Scientist: The binder covers a mostly helical surface, plus an adjoining loop, on a Rap1a immunity protein domain-containing protein from Caldimonas brevitalea.

The target is: MAAGYTPVPRMTVKSVIDAYTGETGVAVHEQSARAMVATRHAEGYLAGVADASEGRSWCDQGTVKVDEIDSIVVGELRKLPPEKQQRAAAPEILKILATKFPCKQGKQ

The starting antibody Fv is: VH: QVQLQESGPGLVAPSQSLSITCTVSGFLLSRSYMNWVRQPPGKGLEWLGMIYLAGSVDYNSALKSRLSISKDNSKSQVFLKMNSLHTDDTARYYCAREPSRVMKYWGQGTTVTVSS VL: DIVLTQSPASLSASVGETVTITCRASGNIYSMLAWYQQKQGKSPQLLVYYASKLADGVPSRFSGSGSGTQYSLKINSLQPDDFGSYYCQHFKDLPTTFGGGTKLEIK

Predicted structure:
């Protein structure tokens, strides 16, 4: 392992997928208060990454609703190989947003 | 409580199509990955495909040309359609909901017999 | 596609015995393996995921182990309710595939 400090990400790819779908592990799944809190946390995380980067890395062109954007992003995260799902979620979310919702010419 | 129920035609002639509906309750279909799996009599399980949250689908490549999976989140229903049936398509058909890529919740299954 | 080979195809055992079922993968699946139990005429039920983690409500007499391409399901102190078929499934990538199954019968 590398020496030195490595920050712990606030959410991994896998944790975003599980929380957004209400499937916070095989043992806890339904409408429990814990699952609902996890779902809200993932929604906030996705929104935060999207808002911080809109207009620069990706552009909301108004063609799909926010919930559909999130569902598309989480679906693409799910397609990552499982070994890559331990990565920090934010960079992978950003890559997907940029690929699926590119900015038009003239936006930087 | 999570529930899944498949409903299908029972008996279908070769070369025709089957349509199966999976009706779900106790969870949000819009936030769930749903799978179709079949099991021929006395044989093992075969994965058919998975529908993503926004409606895109990954299919079993051997069957992809004959399969269509879709859903209606407002009706809590997932649909399987298979064209150009053969007698080898006789099986019990299941829908299943997965957390973390494993299929924890299964319907009871519905048997489809393809026979002339 | 990853092929899973289960052995044995069938197994007879008595109540109280310990049995082991194996699942071999055609390539490394990095412990991304699940085990299912299917009783006669019923739907499959999840027993084990990530090779060794028990699903909610599964008795501790069930245990999974293995890594790489070789995996096992062990059932200690067989109960009458444990007889049926067992399937492994990998979820490393798509397509997800199942092993051919192991039928566990009462002796």
């Amino acid at each position: 392992m590398a020496a030195g400090y490595t920050p712990v990400p606030r959410m991994t790819v896998k944790s975003v997928i599980d929380a957004y779908t209400g499937e916070t592990g095989v043992a806890v799944h339904e409408q429990s208060a814990r699952a609902m809190v996890a779902t809200r946390h993932a929604e906030g995380y996705l929104a935060g990454v999207a808002d911080a980067s809109e207009g620069r890395s990706w552009c909301d062109q108004g063609t799909v609703k926010v919930d559909e954007i999130d569902s598309i992003v989480v679906g693409e995260l799910r397609k990552l190989p499982p070994e890559k799902q331990q990565r920090a979620a934010a960079p992978e979310i950003l890559k997907i947003l940029a690929t699926k919702f590119p900015c038009k010419q003239g936006k930087q | 409580q999570v529930q899944l129920q498949e409903s299908g035609p029972g008996l279908v002639a070769p070369s025709q199509s089957l349509s199966i509906t999976c009706t779900v309750s106790g969870f949000l279909l819009s936030r769930s990955y749903m799978n179709w799996v079949r099991q021929p009599p006395g044989k093992g399980l075969e994965w058919l495909g998975m529908i993503y949250l926004a409606g895109s689908v990954d299919y079993n490549s051997a069957l992809k040309s004959r399969l269509s999976i879709s859903k209606d989140n407002s009706k809590s229903q997932v649909f399987l359609k298979m064209n150009s049936l053969h007698t080898d398509d006789t099986a019990r058909y299941y829908c299943a909901r997965e957390p973390s890529r494993v299929m924890k919740y299964w319907g009871q299954g519905t048997t489809v017999t393809v026979s002339s | 596609d990853i092929v899973l080979t289960q052995s044995p195809a069938s197994l007879s055992a008595s109540v109280g015995e310990t049995v082991t079922i194996t699942c071999r993968a055609s390539g490394n699946i990095y412990s991304m393996l699940a085990w299912y139990q299917q009783k006669q005429g019923k739907s499959p039920q999840l027993l084990v995921y990530y090779a060794s983690k028990l699903a909610d409500g599964v008795p501790s007499r069930f245990s999974g182990s293995g890594s790489g391409t070789q995996y096992s399901l062990k059932i200690n102190s067989l109960q009458p309710d444990d007889f049926g078929s067992y399937y492994c499934q990998h979820f490393k990538d798509l397509p997800t595939t199942f092993g051919g199954g192991t039928k566990l019968e009462i002796k």

Colleague: All structures and binding outcomes here are computed, not measured. Numbering is sequential along each chain. H: and L: mark the binder's heavy and light chains, and unprefixed residues are the target's. Each trial is compared with the parent sequence, the best design so far.

Scientist: Is it true that H:p.Tyr33Asp would leave predicted binding unaffected?

Colleague: No, predicted binding drops. In CDR-H1, H:Tyr33 packs against Thr21 and Arg78 and hydrogen-bonds to the Val74 backbone. Aspartate yields no reliable pose, probably because a short, charged group cannot replace the ring.

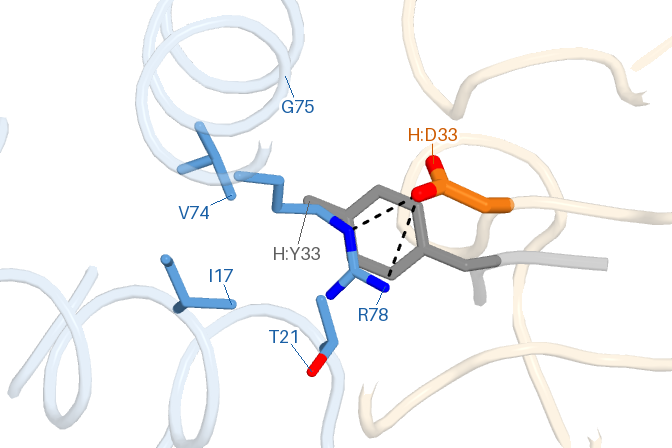
H:p.Tyr33Asp near Thr21, Val74 and Arg78, with the old side chain gray, the new one orange and target residues blue. In every panel, a dashed line is a polar contact in that particular model; the text counts only contacts that most of the models share.

Scientist: Does H:p.Tyr52His compromise predicted binding relative to the parent sequence?

Colleague: Yes, it is expected to. H:Tyr52 in CDR-H2 lies against Gly75, Arg78 and Lys79. Histidine makes no lasting contact, and H:Tyr33 loses its hydrogen bond. The smaller, more polar ring seems to cover this helix poorly.

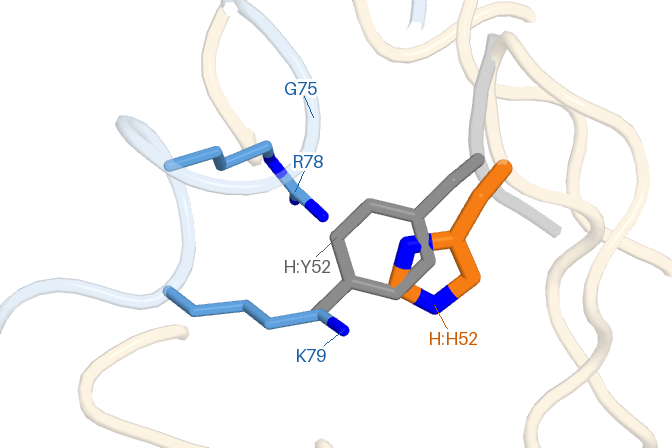
H:p.Tyr52His beside Gly75, Arg78 and Lys79.

Scientist: How would H:p.Arg31Gly/H:p.Tyr33Phe/L:p.Tyr49Phe change the modelled interaction?

Colleague: It is predicted to weaken greatly, leaving the pose uncertain. Glycine removes H:Arg31's salt bridge to Glu43, along with its packing on Tyr20. That is a plausible cause, but H:33 also loses its hydroxyl, and framework L:Tyr49, though without steady contact, changes too.

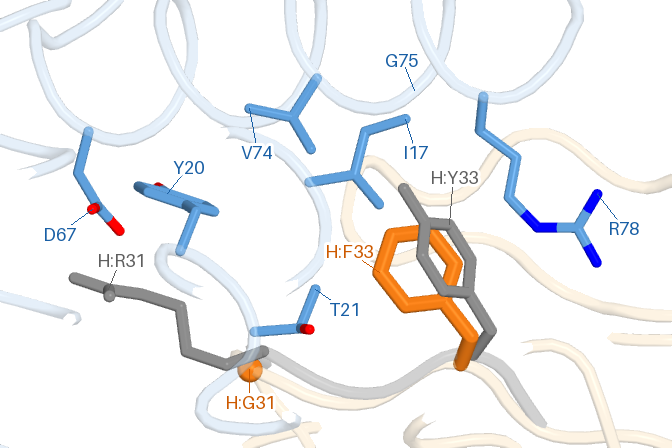
H:p.Arg31Gly/H:p.Tyr33Phe laid onto the earlier pose, near Tyr20, Thr21 and Arg78.

Scientist: Tell me what H:p.Ser32Leu does to predicted affinity.

Colleague: It lowers it sharply in the model, with no dependable pose. H:Ser32 has no stable target contact, so contacts don't explain this. Leucine may crowd CDR-H1 and displace its neighbors.

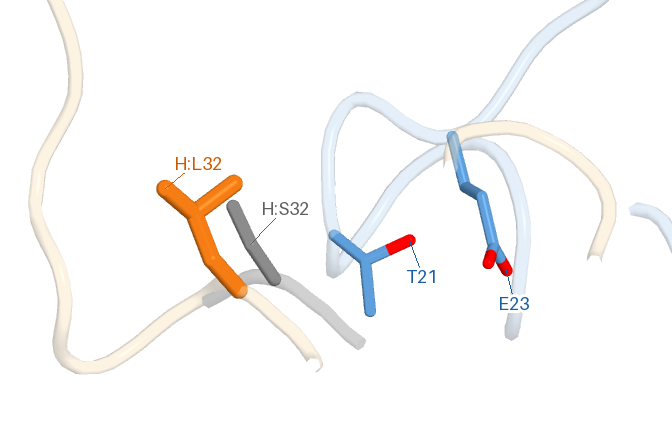
H:p.Ser32Leu near Thr21 and Glu23.

Scientist: In what direction, if any, would H:p.Lys104Gln move predicted binding?

Colleague: Downward, the model says, and the pose becomes uncertain. H:Lys104 in CDR-H3 doesn't consistently touch the target, so the reason is unclear.

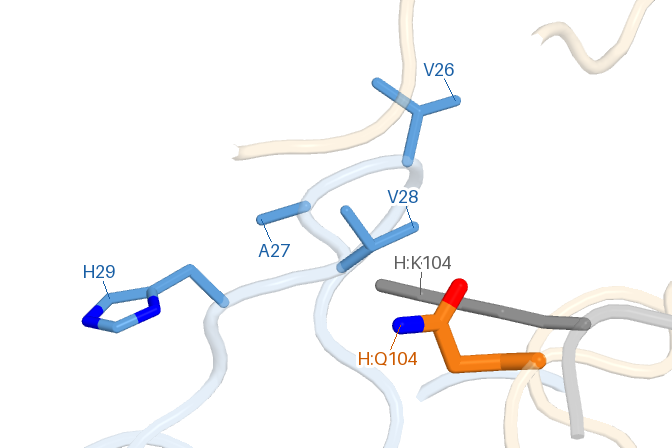
H:p.Lys104Gln with Val26, Ala27, Val28 and His29.

Scientist: Does H:p.Tyr33Phe/H:p.Tyr52Trp/H:p.Val57Thr weaken the predicted interaction?

Colleague: No, the modelled interaction tightens, making this the parent sequence. H:Phe33 gives up the Val74 hydrogen bond but packs against Gly75 as well as Thr21 and Arg78. H:Trp52 keeps tyrosine's partners, H:57 stays off the target, and H:Ser100 loses its bond to Asp18. Glycine's exposed backbone may suit a flat ring, but no single edit can take the credit.

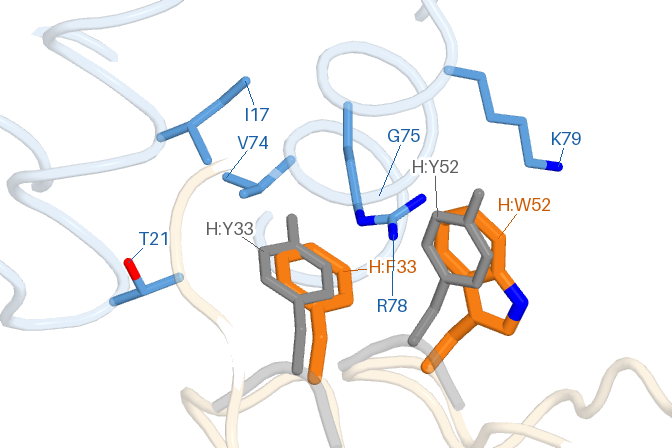
H:p.Tyr33Phe/H:p.Tyr52Trp near Thr21, Gly75, Arg78 and Lys79.

Scientist: Is it true that H:p.Pro99Leu would leave predicted binding unaffected?

Colleague: No, predicted binding rises, and the edit is kept. Like proline, leucine rests on Glu23. L:Tyr30 now meets Pro82 and L:Tyr50 meets Lys14, while H:Arg101 loses a hydrogen bond to the Leu80 backbone. Releasing proline's constraint may let CDR-H3 and the light chain settle better.

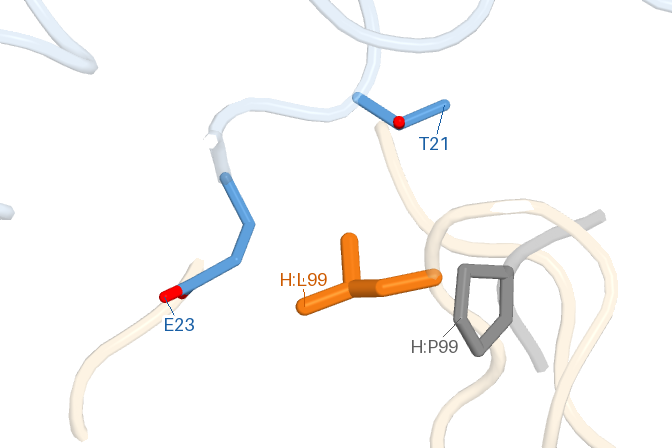
H:p.Pro99Leu beside Thr21 and Glu23.

Scientist: Does H:p.Ser100Pro compromise predicted binding?

Colleague: Yes, the predicted loss is severe. H:Ser100 only grazes Lys14 and Asp18. Proline packs against Ile17 and H:Arg101 regains its Leu80 bond, but H:Met50 leaves Arg78. A rigid residue here may distort CDR-H3.

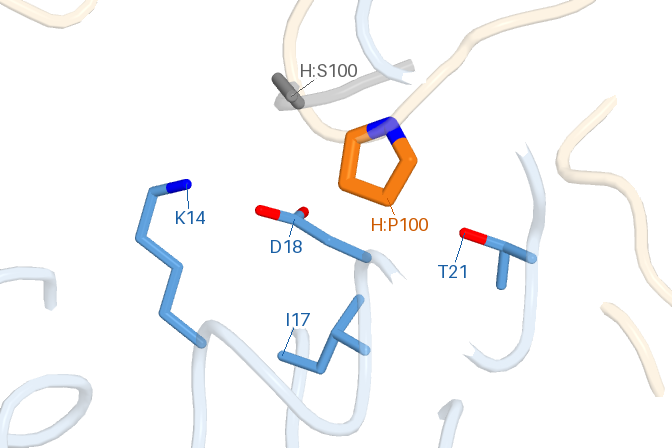
H:p.Ser100Pro near Lys14, Ile17 and Asp18.

Scientist: How would H:p.Tyr105Glu/L:p.Tyr30Ala/L:p.Asp56Glu change the modelled interaction?

Colleague: It likely wouldn't change it, so the parent sequence stays. H:105 loses faint contact with Glu23 and Gln31, and L:30 loses most of its contact with Pro82. The longer L:Glu56 packs against Val26 and hydrogen-bonds to its backbone. These changes may cancel, or each may matter little.

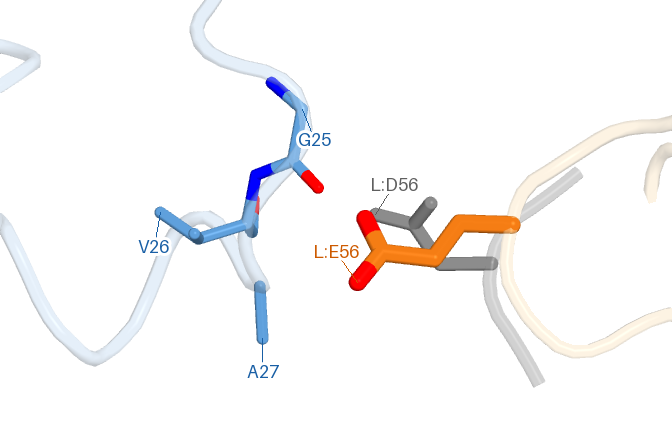
L:p.Asp56Glu beside Gly25, Val26 and Ala27.

Scientist: Tell me what H:p.Arg97Phe/H:p.Tyr105Asn/L:p.Tyr30Ile does to predicted affinity.

Colleague: It is predicted to lower it. H:Arg97 hydrogen-bonds to the Thr21 backbone, which phenylalanine's side chain cannot do. H:Asn105 is off the target, while L:Ile30 still covers Pro82. Despite some gains elsewhere, H:Arg31 loses its Tyr20 hydrogen bond, and H:Leu99 and H:Arg101 lose packing. Removing H:Arg97 is a likely cause, though it isn't isolated.

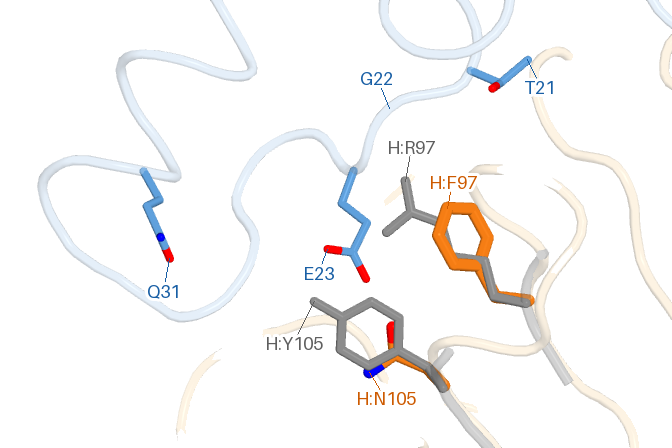
H:p.Arg97Phe/H:p.Tyr105Asn near Thr21, Gly22, Glu23 and Gln31.

Scientist: In what direction would H:p.Phe33Tyr/L:p.Tyr50Ser/L:p.Asp56Lys move predicted binding?

Colleague: Steeply downward in the prediction, with no trustworthy pose. The edits restore a hydroxyl near Gly75, remove the ring against Lys14 and reverse a charge near Val26. The starting design accommodates H:Tyr33, and the three effects cannot be separated.

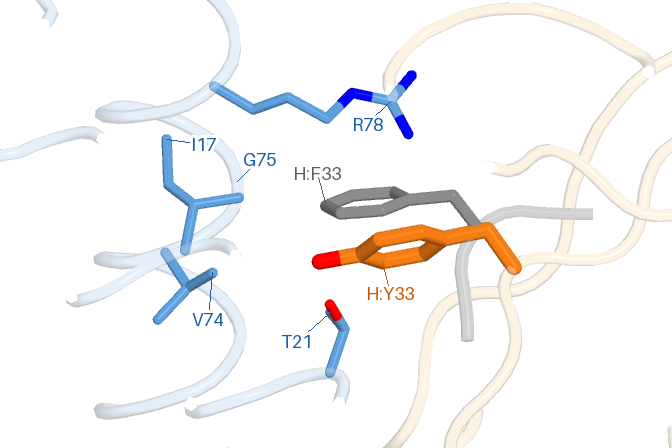
H:p.Phe33Tyr near Thr21, Val74, Gly75 and Arg78.

Scientist: Does H:p.Trp52Tyr weaken the predicted interaction?

Colleague: No, it is predicted to tighten, and this reversion is carried forward. Tyrosine keeps Gly75 and Lys79 but lets go of Arg78, while H:Phe33 gains Val74. The smaller ring may give H:Phe33 room, which suggests the earlier gain came from H:Phe33 or H:Thr57 rather than tryptophan.

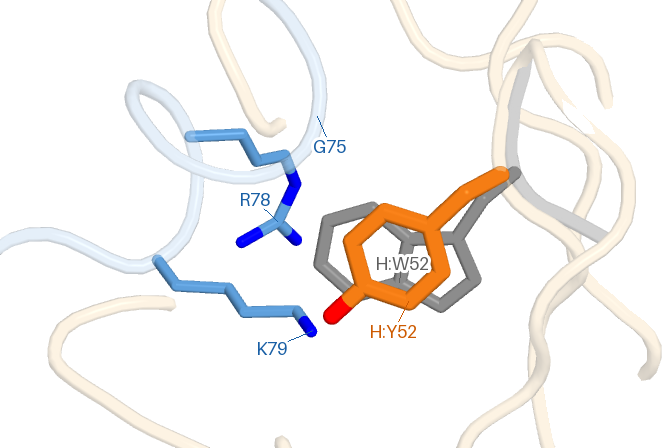
H:p.Trp52Tyr beside Gly75, Arg78 and Lys79.

Scientist: Is it true that L:p.Tyr50Val would leave predicted binding unaffected?

Colleague: Yes, essentially unaffected in the model, and the parent sequence stands. This CDR-L2 position loses Lys14, while H:Tyr52 regains Arg78 and H:Ser100 bonds to Asp18. The Lys14 contact appears dispensable.

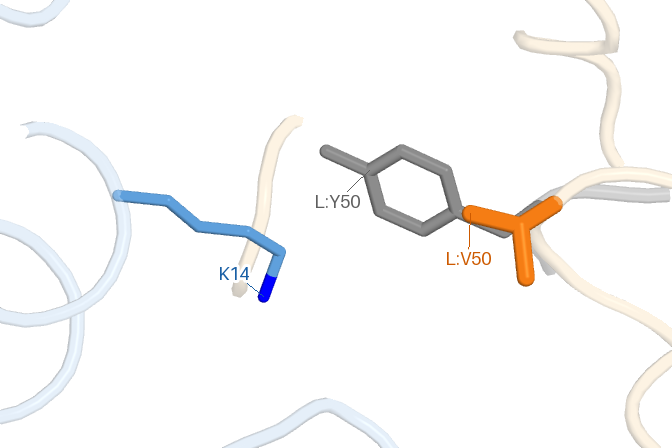
L:p.Tyr50Val beside Lys14.

Scientist: Does H:p.Arg31Tyr/H:p.Arg101Gln/L:p.Tyr50Phe compromise predicted binding?

Colleague: Yes, it is computed to bind less well. H:Tyr31 packs against Tyr20 and Thr39, but trades the Glu43 salt bridge for a hydrogen bond and loses the Tyr20 backbone bond. H:Gln101 still touches Arg78 but bonds to Gln85 instead of the Arg78 backbone. L:Phe50 keeps Lys14. Elsewhere, H:Lys104 pairs with Glu23, while H:Met50 and H:Leu53 lose packing. The arginines' bonds may outweigh their repulsion from Arg40 and Arg78, though neither is tested alone.

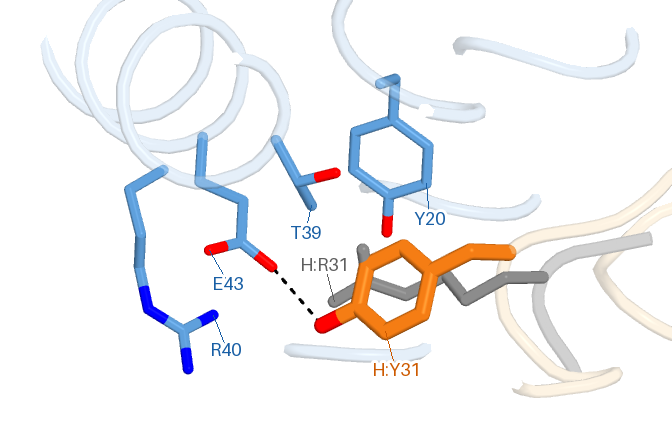
H:p.Arg31Tyr among Tyr20, Thr39, Arg40 and Glu43.

Scientist: How would H:p.Ala54Leu change the modelled interaction?

Colleague: It likely wouldn't, so it isn't kept. Leucine retains alanine's contacts with Ser71 and Ile72 and adds Glu68, while L:Lys53 nears the like-charged Lys14. There seems to be room here, but little reward for filling it.

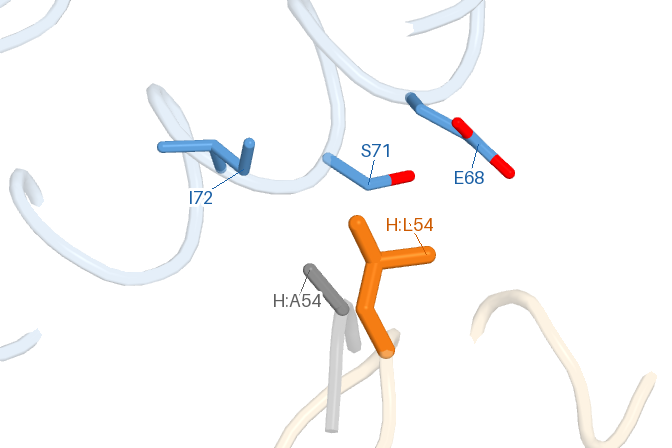
H:p.Ala54Leu beside Glu68, Ser71 and Ile72.

Scientist: Which design comes out best?

Colleague: The one carrying H:p.Tyr33Phe/H:p.Val57Thr/H:p.Pro99Leu, predicted to bind far better than the start, with a confidently modelled interface.

Its sequence is: VH: QVQLQESGPGLVAPSQSLSITCTVSGFLLSRSFMNWVRQPPGKGLEWLGMIYLAGSTDYNSALKSRLSISKDNSKSQVFLKMNSLHTDDTARYYCARELSRVMKYWGQGTTVTVSS VL: DIVLTQSPASLSASVGETVTITCRASGNIYSMLAWYQQKQGKSPQLLVYYASKLADGVPSRFSGSGSGTQYSLKINSLQPDDFGSYYCQHFKDLPTTFGGGTKLEIK

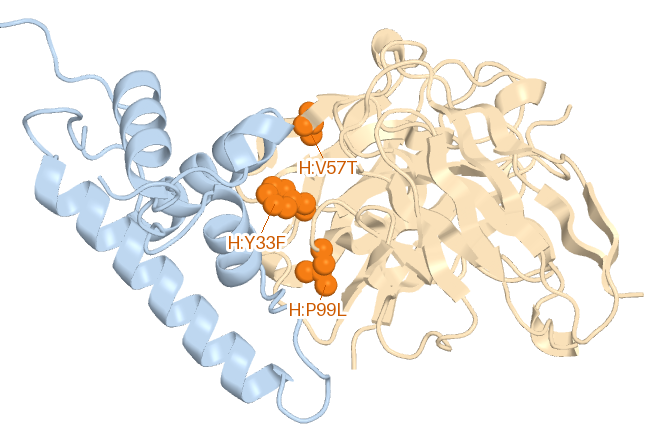
The whole final complex, with the target pale blue, the binder pale orange and side chains that differ from the start as orange spheres.

Scientist: So what does this target want from a binder?

Colleague: The predictions favor heavy-chain packing across Tyr20, Thr21 and the helix from Ser71 to Lys79. That means an aromatic ring at H:33, apparently phenylalanine, and tyrosine over histidine or tryptophan at H:52, with H:Met50 and H:Leu53 alongside. Leucine is preferred to proline at H:99, against Glu23.

Around that core, H:Glu98 pairs with Arg78, and arginines at H:31, H:97 and H:101 bond to the target's backbone, with H:Arg31 also reaching Glu43. The case for those arginines rests on combined edits. H:54 and L:50 look more forgiving.

The predictions argue against aspartate at H:33, leucine at H:32, proline at H:100 and glutamine at H:104, so even positions with little target contact need care.